Q: What surface does this antibody Fv cover on its target, a stress-response A/B barrel domain-containing protein from Microbacteriaceae?

The target sequence: MAVRHIVSWKMNGETAEVRAHQATEIAEALRALPATVPGILALDVHLNELNAEANWDLVLVSDHADQAALDVYATHPDHLEVVALVKERSAGRAGVDFEV

The starting Fv: VH: DVQLQESGPSLVKPSQTLSLTCSVTGDSSKASAISWIRKFPGNRLEYMGYVIYSGKTGYNPSLKSRISITRDTSKNQYYLDLNSVTTEDTATYYCANPNLEYWGQGTLVTVSA VL: DIVLTQSPATLSVTPGNSVSLSCRASQSISSNLHWYQQKSHESPRLLIKATSYLESGIPSRFSGSGSGTDFTLSINSVETEDFGMYFCQQYESKIKTFGGGTKLEIK

Co-folded model of the target and the binder:
């Protein structure tokens, strides 16, 4: 059973312009992961475009072949580099994983 | 969607540097990294290497002393340089996105005296 | 480096019959294997990703199976449009490798 991994982040920048830049940096880093991280079936990143006062700043949607593939992703050194980038820029994280 | 296109010379002399460009149009978010692959006469495919958004690269060890892959973020262009070519480097050269789902049309490069 | 060995090198089939193509890895690659089709004068076309996941737009007569070191691409009821080269490709490592290909030709 494939697993869909969805994570949203809230950026910690003081202005909307800084938060948009932070979100763009993280999106670019996430989108490169399929080049070096095995087990990713699909990976999409979307920046928030509407309702900024109510919404968070970006979302990752990735599909993995199974839970083991998601575990490889979660612990992969290249992914951990992105986690560090996010930690410096994030004010919040929300994740949902489910089988598809 | 994303479109990838290779460009560069079709004929290169031995000992010269082969230089190719991969141009990305359309949804450039699908090209945060680019790989180069070549297909030899006789249908053998060889992965050459990649560059990611940060400029970090990985190269096939068989090419490591001769290959350079770079990017220009302002132009959405990616470059392949292969030094000191021989006739054995004659191949069709492709660029592709990170998961090798989208490939360019390929460009044939002949290395000949 | 991870060596992928495809067999047979050439496979002749009458349209309507089913075939299986083999790809064997020199070491375990889990399920990190893609299958590509390449017709004359075209770029490789991704058929199946991660061993068994059919790419969007690919006919359901294509399927993949295996894990570890032994992988199979199956084509149920081959059609004339299916002839061409088939390659497997591992992405367990950052430096990808491809199999030598199987030529599928119509008998």
């Amino acid at each position: 059973m494939a697993v869909r991994h969805i994570v949203s982040w809230k950026m910690n920048g003081e202005t909307a312009e800084v938060r948009a830049h932070q979100a763009t940096e993280i999106a670019e880093a996430l989108r490169a992961l399929p080049a070096t991280v095995p087990g990713i079936l699909a990976l999409d990143v979307h920046l928030n475009e509407l309702n900024a006062e109510a919404n968070w700043d970006l979302v990752l949607v990735s599909d993995h072949a199974d839970q083991a593939a998601l575990d490889v992703y979660a612990t992969h050194p290249d992914h951990l580099e992105v986690v560090a980038l996010v930690k410096e820029r994030s004010a919040g994280r929300a994740g949902v994983d489910f089988e598809v | 969607d994303v479109q990838l296109q290779e460009s560069g010379p079709s004929l290169v002399k031995p000992s010269q540097t082969l230089s190719l460009t991969c141009s990305v149009t359309g949804d450039s978010s699908k090209a945060s990294a680019i790989s180069w692959i070549r297909k030899f006469p006789g249908n053998r495919l060889e992965y050459m290497g990649y560059v990611i958004y940060s400029g970090k690269t990985g190269y096939n060890p068989s090419l490591k002393s001769r290959i350079s892959i770079t990017r220009d973020t302002s132009k959405n262009q990616y470059y392949l340089d292969l030094n000191s070519v021989t006739t054995e480097d004659t191949a069709t050269y492709y660029c592709a996105n990170p998961n090798l789902e989208y490939w360019g049309q390929g460009t044939l490069v002949t290395v000949s005296a | 480096d991870i060596v992928l060995t495809q067999s047979p090198a050439t496979l002749s089939v009458t349209p309507g019959n089913s075939v299986s193509l083999s790809c064997r890895a020199s070491q375990s690659i889990s399920s990190n294997l893609h299958w590509y089709q390449q017709k004359s004068h075209e770029s490789p076309r991704l058929l199946i990703k991660a061993t068994s996941y059919l790419e969007s737009g690919i006919p359901s007569r294509f399927s993949g199976s295996g894990s570890g070191t032994d992988f199979t691409l199956s084509i149920n009821s081959v059609e004339t449009e299916d002839f061409g080269m088939y390659f497997c490709q591992q992405y367990e490592s950052k430096i990808k490798t491809f199999g030598g290909g199987t030529k599928l030709e119509i008998k």

A: It covers target residues E28 to D44, running from a helix through a loop into a strand, and reaches a nearby helix bearing D78 and E81. Antibody residues are marked heavy or light and numbered sequentially along each chain. All structures and shifts in binding are computed predictions, with no measurement to confirm them.

Q: Light Y91 rests against target P38. What does Y91H do?

A: Predicted affinity increases, and this mutant becomes the working design. The histidine hydrogen-bonds to the target's P34 backbone and touches T36. A smaller polar side chain may fit this stretch more easily.

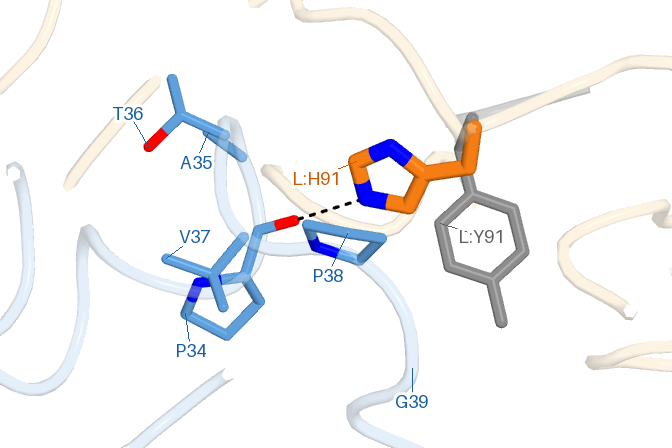
Light Y91H beside target P34 to G39, with the old side chain gray, the new one orange and the target blue. Here and below, any dashes link polar atoms that lie close in one sampled model; only those that persist from model to model count as bonds in the text.

Q: Heavy A33 only grazes target A35. How does A33M fare?

A: It is predicted to bind much more weakly, so alanine stays. Methionine lies against target A35, but contacts elsewhere with target A32, T36 and E81 disappear. Its bulk probably pushes neighbors out of place.

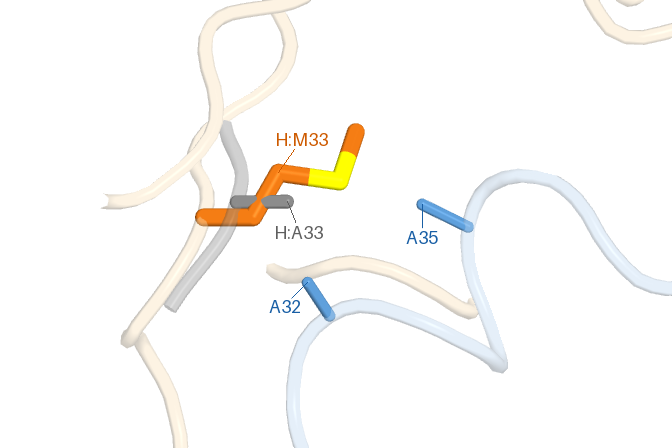
Heavy A33M beside target A32 and A35.

Q: What about light H91D, replacing the histidine that meets target P34 and T36?

A: Predicted affinity is about the same, and histidine remains. Aspartate touches target P38 without the backbone bond, suggesting that size matters more here than that particular bond.

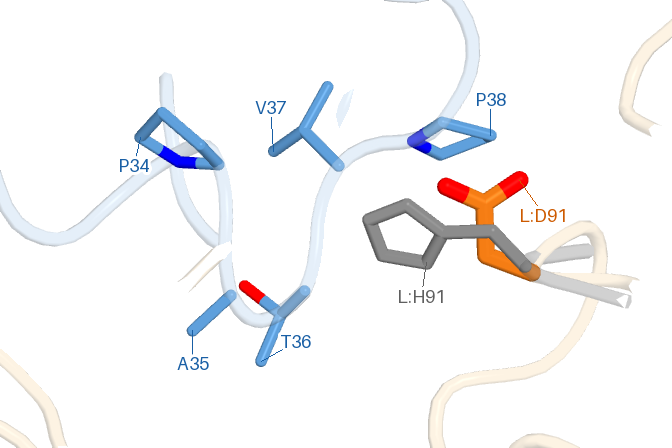
Light H91D beside target P34 to P38.

Q: Take heavy Y53W, heavy N99L and light K96R together. On the target, the tyrosine touches E28, A29 and A32, the asparagine skims P34, I40 and L41, and the lysine bonds to the A35 backbone.

A: This mutant is predicted to bind more tightly, and all three changes carry forward. Tryptophan keeps the tyrosine's partners, leucine settles against target P34, and arginine hydrogen-bonds to the target backbone at P34 and A35. Light H91 shifts its bond to target A35, while light N32 leaves target P38. Better nonpolar packing and arginine's extra donors could both help, but their effects cannot be separated.

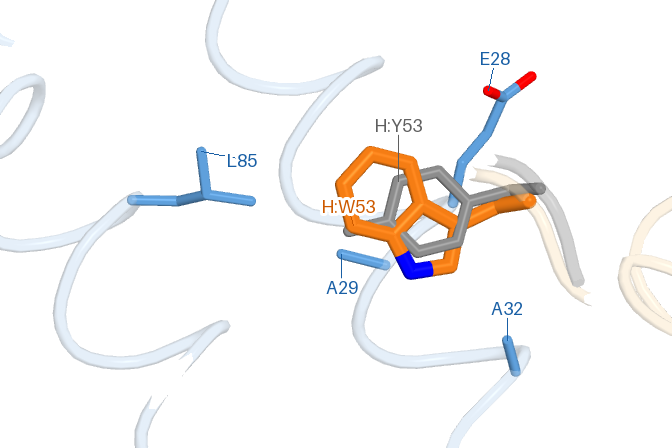
Heavy Y53W beside target E28, A29, A32 and L85.

Q: Heavy L99 now touches target P34, while heavy E101 has no stable partner on the target. What comes of L99F with E101D?

A: Predicted binding hardly moves, and neither is kept. Phenylalanine spreads across target P34 and I40 to L43, but heavy K30 loses its salt bridge to target D44, and light Y53 its bond to target A2. Gains and losses may cancel.

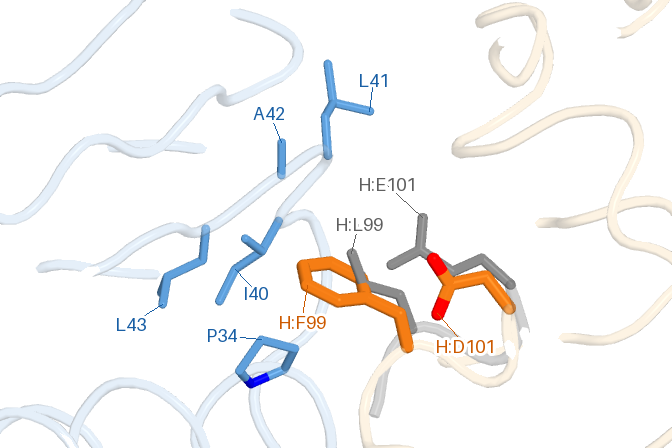
Heavy L99F and E101D, with target P34 and I40 to L43.

Q: And heavy I34M with heavy S54R, where neither original residue steadily touches the target?

A: Predicted affinity increases, so both join the working design. The contacts do not explain why: methionine makes no lasting target contact, arginine sits near the similarly charged target R89, and heavy W53 loses target A32.

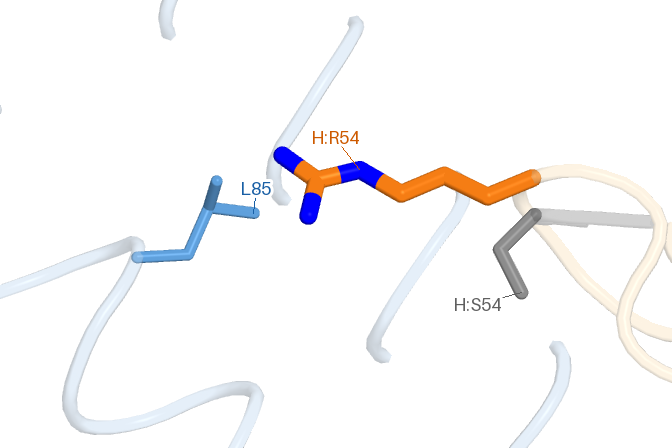
Heavy S54R with target L85.

Q: Heavy K56 forms a salt bridge with target E81. What happens with K56Y?

A: The mutant is predicted to bind about as tightly, and lysine stays. Tyrosine lies against target E81 and hydrogen-bonds to it, plausibly making up for the charge pair.

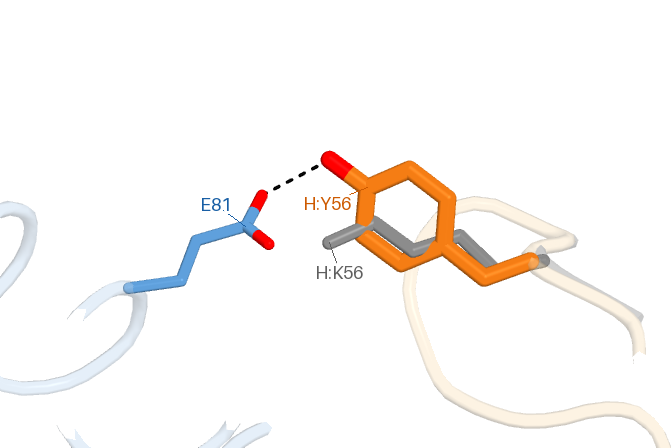
Heavy K56Y beside target E81.

Q: Light K49, in the framework, hydrogen-bonds to the backbone of target L41. What about K49I?

A: Predicted affinity holds level, so the working design stands. Isoleucine leans on target L41, and heavy L99 trades target I40 for L41. Nonpolar contact may offset the missing bond.

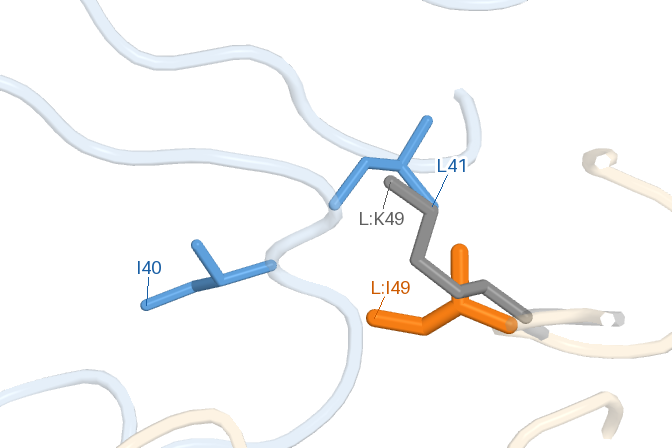
Light K49I beside target I40 and L41.

Q: Light R96 bonds to the target backbone at P34 and A35. How does R96F compare?

A: Predicted affinity decreases, and arginine is retained. Phenylalanine only brushes target A35, light H91 rearranges its contacts, and heavy L99 loses target I40. The likely cost is that the ring cannot donate hydrogen bonds to backbone carbonyls.

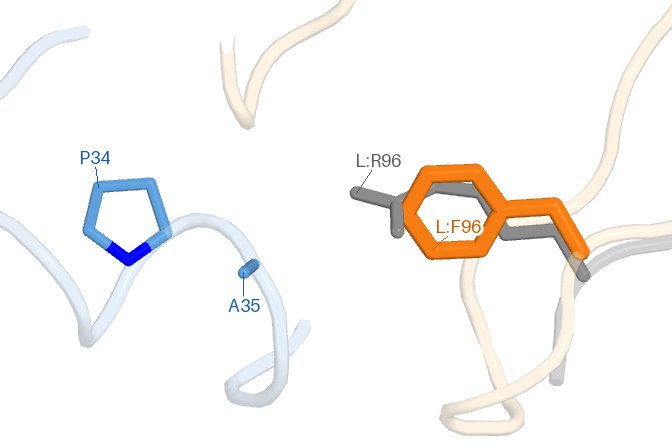
Light R96F beside target P34 and A35.

Q: Heavy S29 touches target R31, and heavy E101 still has no steady contact. What do S29K and E101R do together?

A: They leave predicted affinity much as it is and are set aside. Lysine also touches target R31, and arginine finds no partner, so the added positive charge seems to go unused.

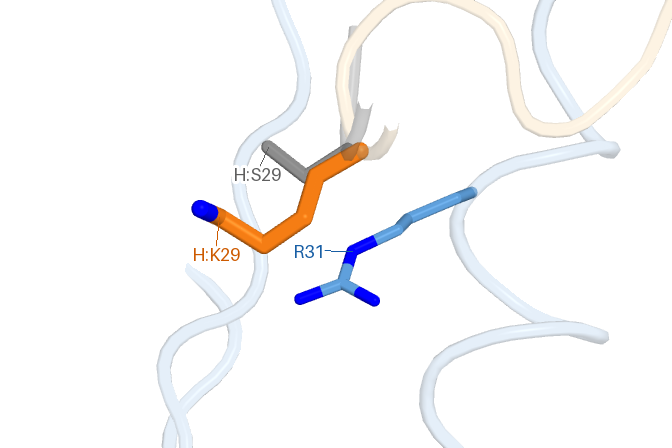
Heavy S29K beside target R31.

Q: Consider heavy L99V with light N32H and light Y53K. On the target, the leucine touches P34 and I40, and the asparagine bonds to the G39 backbone. The tyrosine lies against A2, L41 and A65, bonding to the backbone of A2 and A65.

A: Predicted affinity decreases sharply, and none is adopted. Valine retains only target P34, histidine touches P38, and lysine touches L41 and A65. Losing those light-chain bonds to the backbone is a plausible cause, though no single change can be blamed.

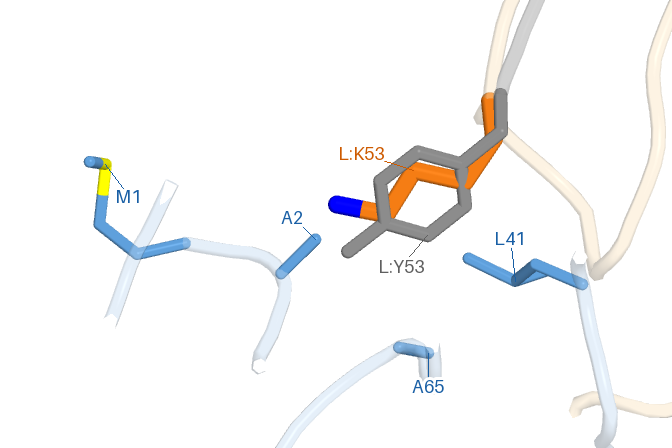
Light Y53K beside target M1, A2, L41 and A65.

Q: Heavy K30 pairs with target D44, and light K49 bonds to target L41. What about heavy K30H plus light K49M?

A: There is little difference in predicted binding, and both lysines stay. Histidine scarcely reaches target D44, methionine rests on L41, and heavy L99 again swaps target I40 for L41. Either the lost polar contacts contribute little or the new packing compensates.

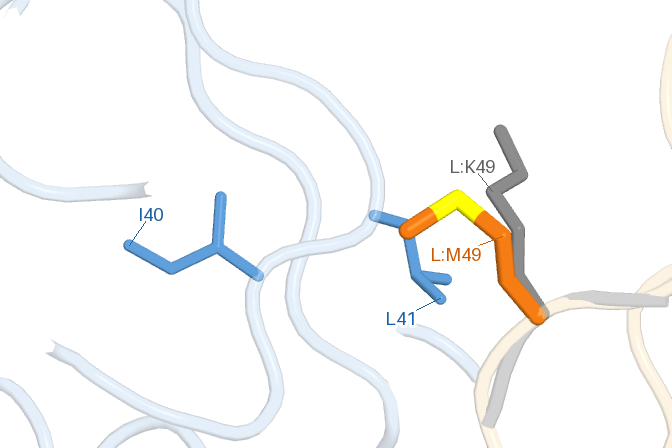
Light K49M beside target I40 and L41.

Q: What of heavy I52F, light E92G and light R96H? The isoleucine touches target A32, the glutamate grazes P38, and the arginine holds the P34 and A35 backbone.

A: The combination is predicted to bind more weakly and is dropped. Phenylalanine spans target A32, A35, T36 and D78, glycine makes no stable contact, and histidine bonds only to A35. Heavy K56 gains a salt bridge to target D78, but light K94 loses its own, as does heavy R71 with target E28. The broader packing apparently fails to repay the polar losses.

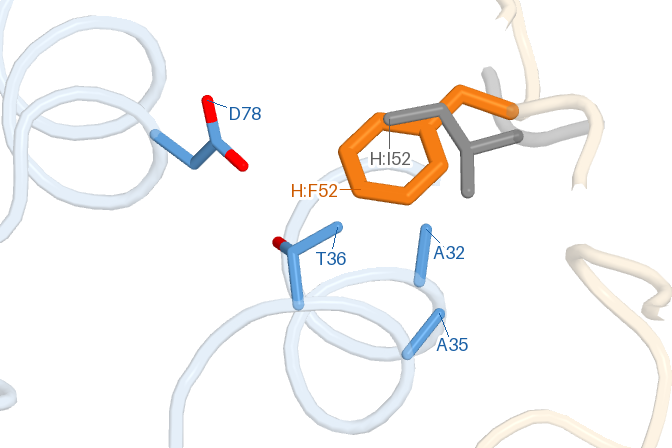
Heavy I52F beside target A32, A35, T36 and D78.

Q: Light H91 bonds to target A35 and touches T36, next to the backbone bonds of light R96. What if H91Y accompanies R96V?

A: A large decrease in predicted affinity follows, so the working design is unchanged. Tyrosine lies on target P38 and G39, valine has no steady contact, and the heavy chain loses some packing on target R31, A32 and I40. Neither light position now bonds to the backbone, which probably accounts for much of the loss.

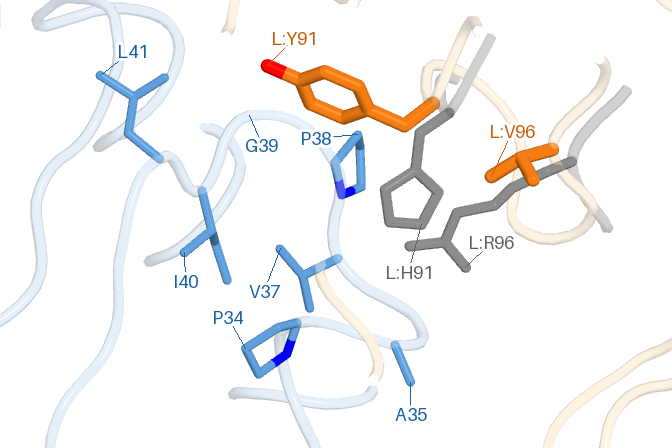
Light H91Y and R96V beside target P34, A35 and V37 to L41.

Q: Heavy Y50 rests on target T36, and heavy K56 pairs with target E81. How do Y50E and K56A fare?

A: This mutant is predicted to bind more weakly and is not kept. Glutamate still touches target T36, but alanine reaches nothing. Light K94 loses target T36 and D78, and light H91 its bond to target A35. A more negative surface may be unwelcome near the target's acidic D78 and E81.

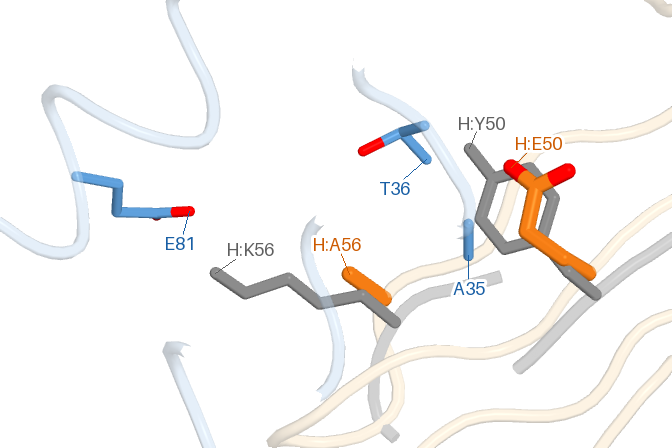
Heavy Y50E and K56A beside target A35, T36 and E81.

Q: Light K94 touches target T36 and pairs with D78, while light H91 meets target A35 and T36. What does H91W with K94M give?

A: Predicted affinity decreases greatly, and both are discarded. Tryptophan covers target P34 to P38 without a hydrogen bond, and methionine makes no lasting contact. Light N32 and light R96 lose their bonds to target G39 and P34, respectively. Crowding and the missing salt bridge could each contribute.

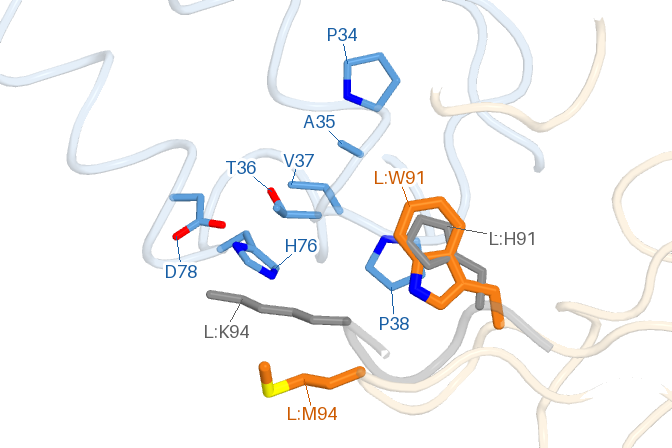
Light H91W and K94M beside target P34 to P38, H76 and D78.

Q: Which design comes out best overall?

A: The working design with heavy I34M, Y53W, S54R and N99L and light Y91H and K96R. It is predicted to bind much more tightly than the start, with a confidently modelled interface.

Its sequence: VH: DVQLQESGPSLVKPSQTLSLTCSVTGDSSKASAMSWIRKFPGNRLEYMGYVIWRGKTGYNPSLKSRISITRDTSKNQYYLDLNSVTTEDTATYYCANPLLEYWGQGTLVTVSA VL: DIVLTQSPATLSVTPGNSVSLSCRASQSISSNLHWYQQKSHESPRLLIKATSYLESGIPSRFSGSGSGTDFTLSINSVETEDFGMYFCQQHESKIRTFGGGTKLEIK

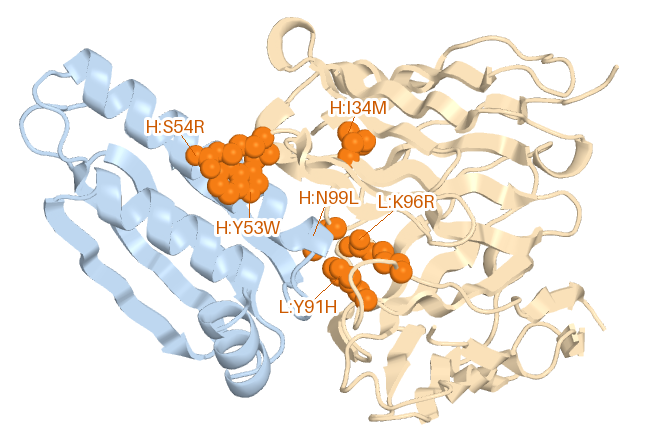
The whole final complex, with the target pale blue, the antibody pale orange and side chains that differ from the start as orange spheres.

Q: What does this target want from a binder?

A: The predictions favor hydrogen bonds to its exposed backbone, especially at P34 and A35, with arginine at light 96 and a compact polar residue at light 91. Light N32 and light Y53 extend that pattern to target G39, A2 and A65, and light K94 pairs with target D78, although support for these three comes only from combined changes.

The favored design also sets heavy W53 against the target's helices and heavy L99 against target P34 and I40, and it carries heavy M34 and R54, whose joint benefit is unexplained. Heavy 29, 30, 56 and 101 and light 49 each tolerate an alternative.

The predictions argue against bulk at heavy 33, large aromatic rings at light 91, loss of the backbone-bonding side chains and, more tentatively, added negative charge near target D78 and E81. Wider packing brings no predicted gain in these mutants when polar contacts are lost along with it.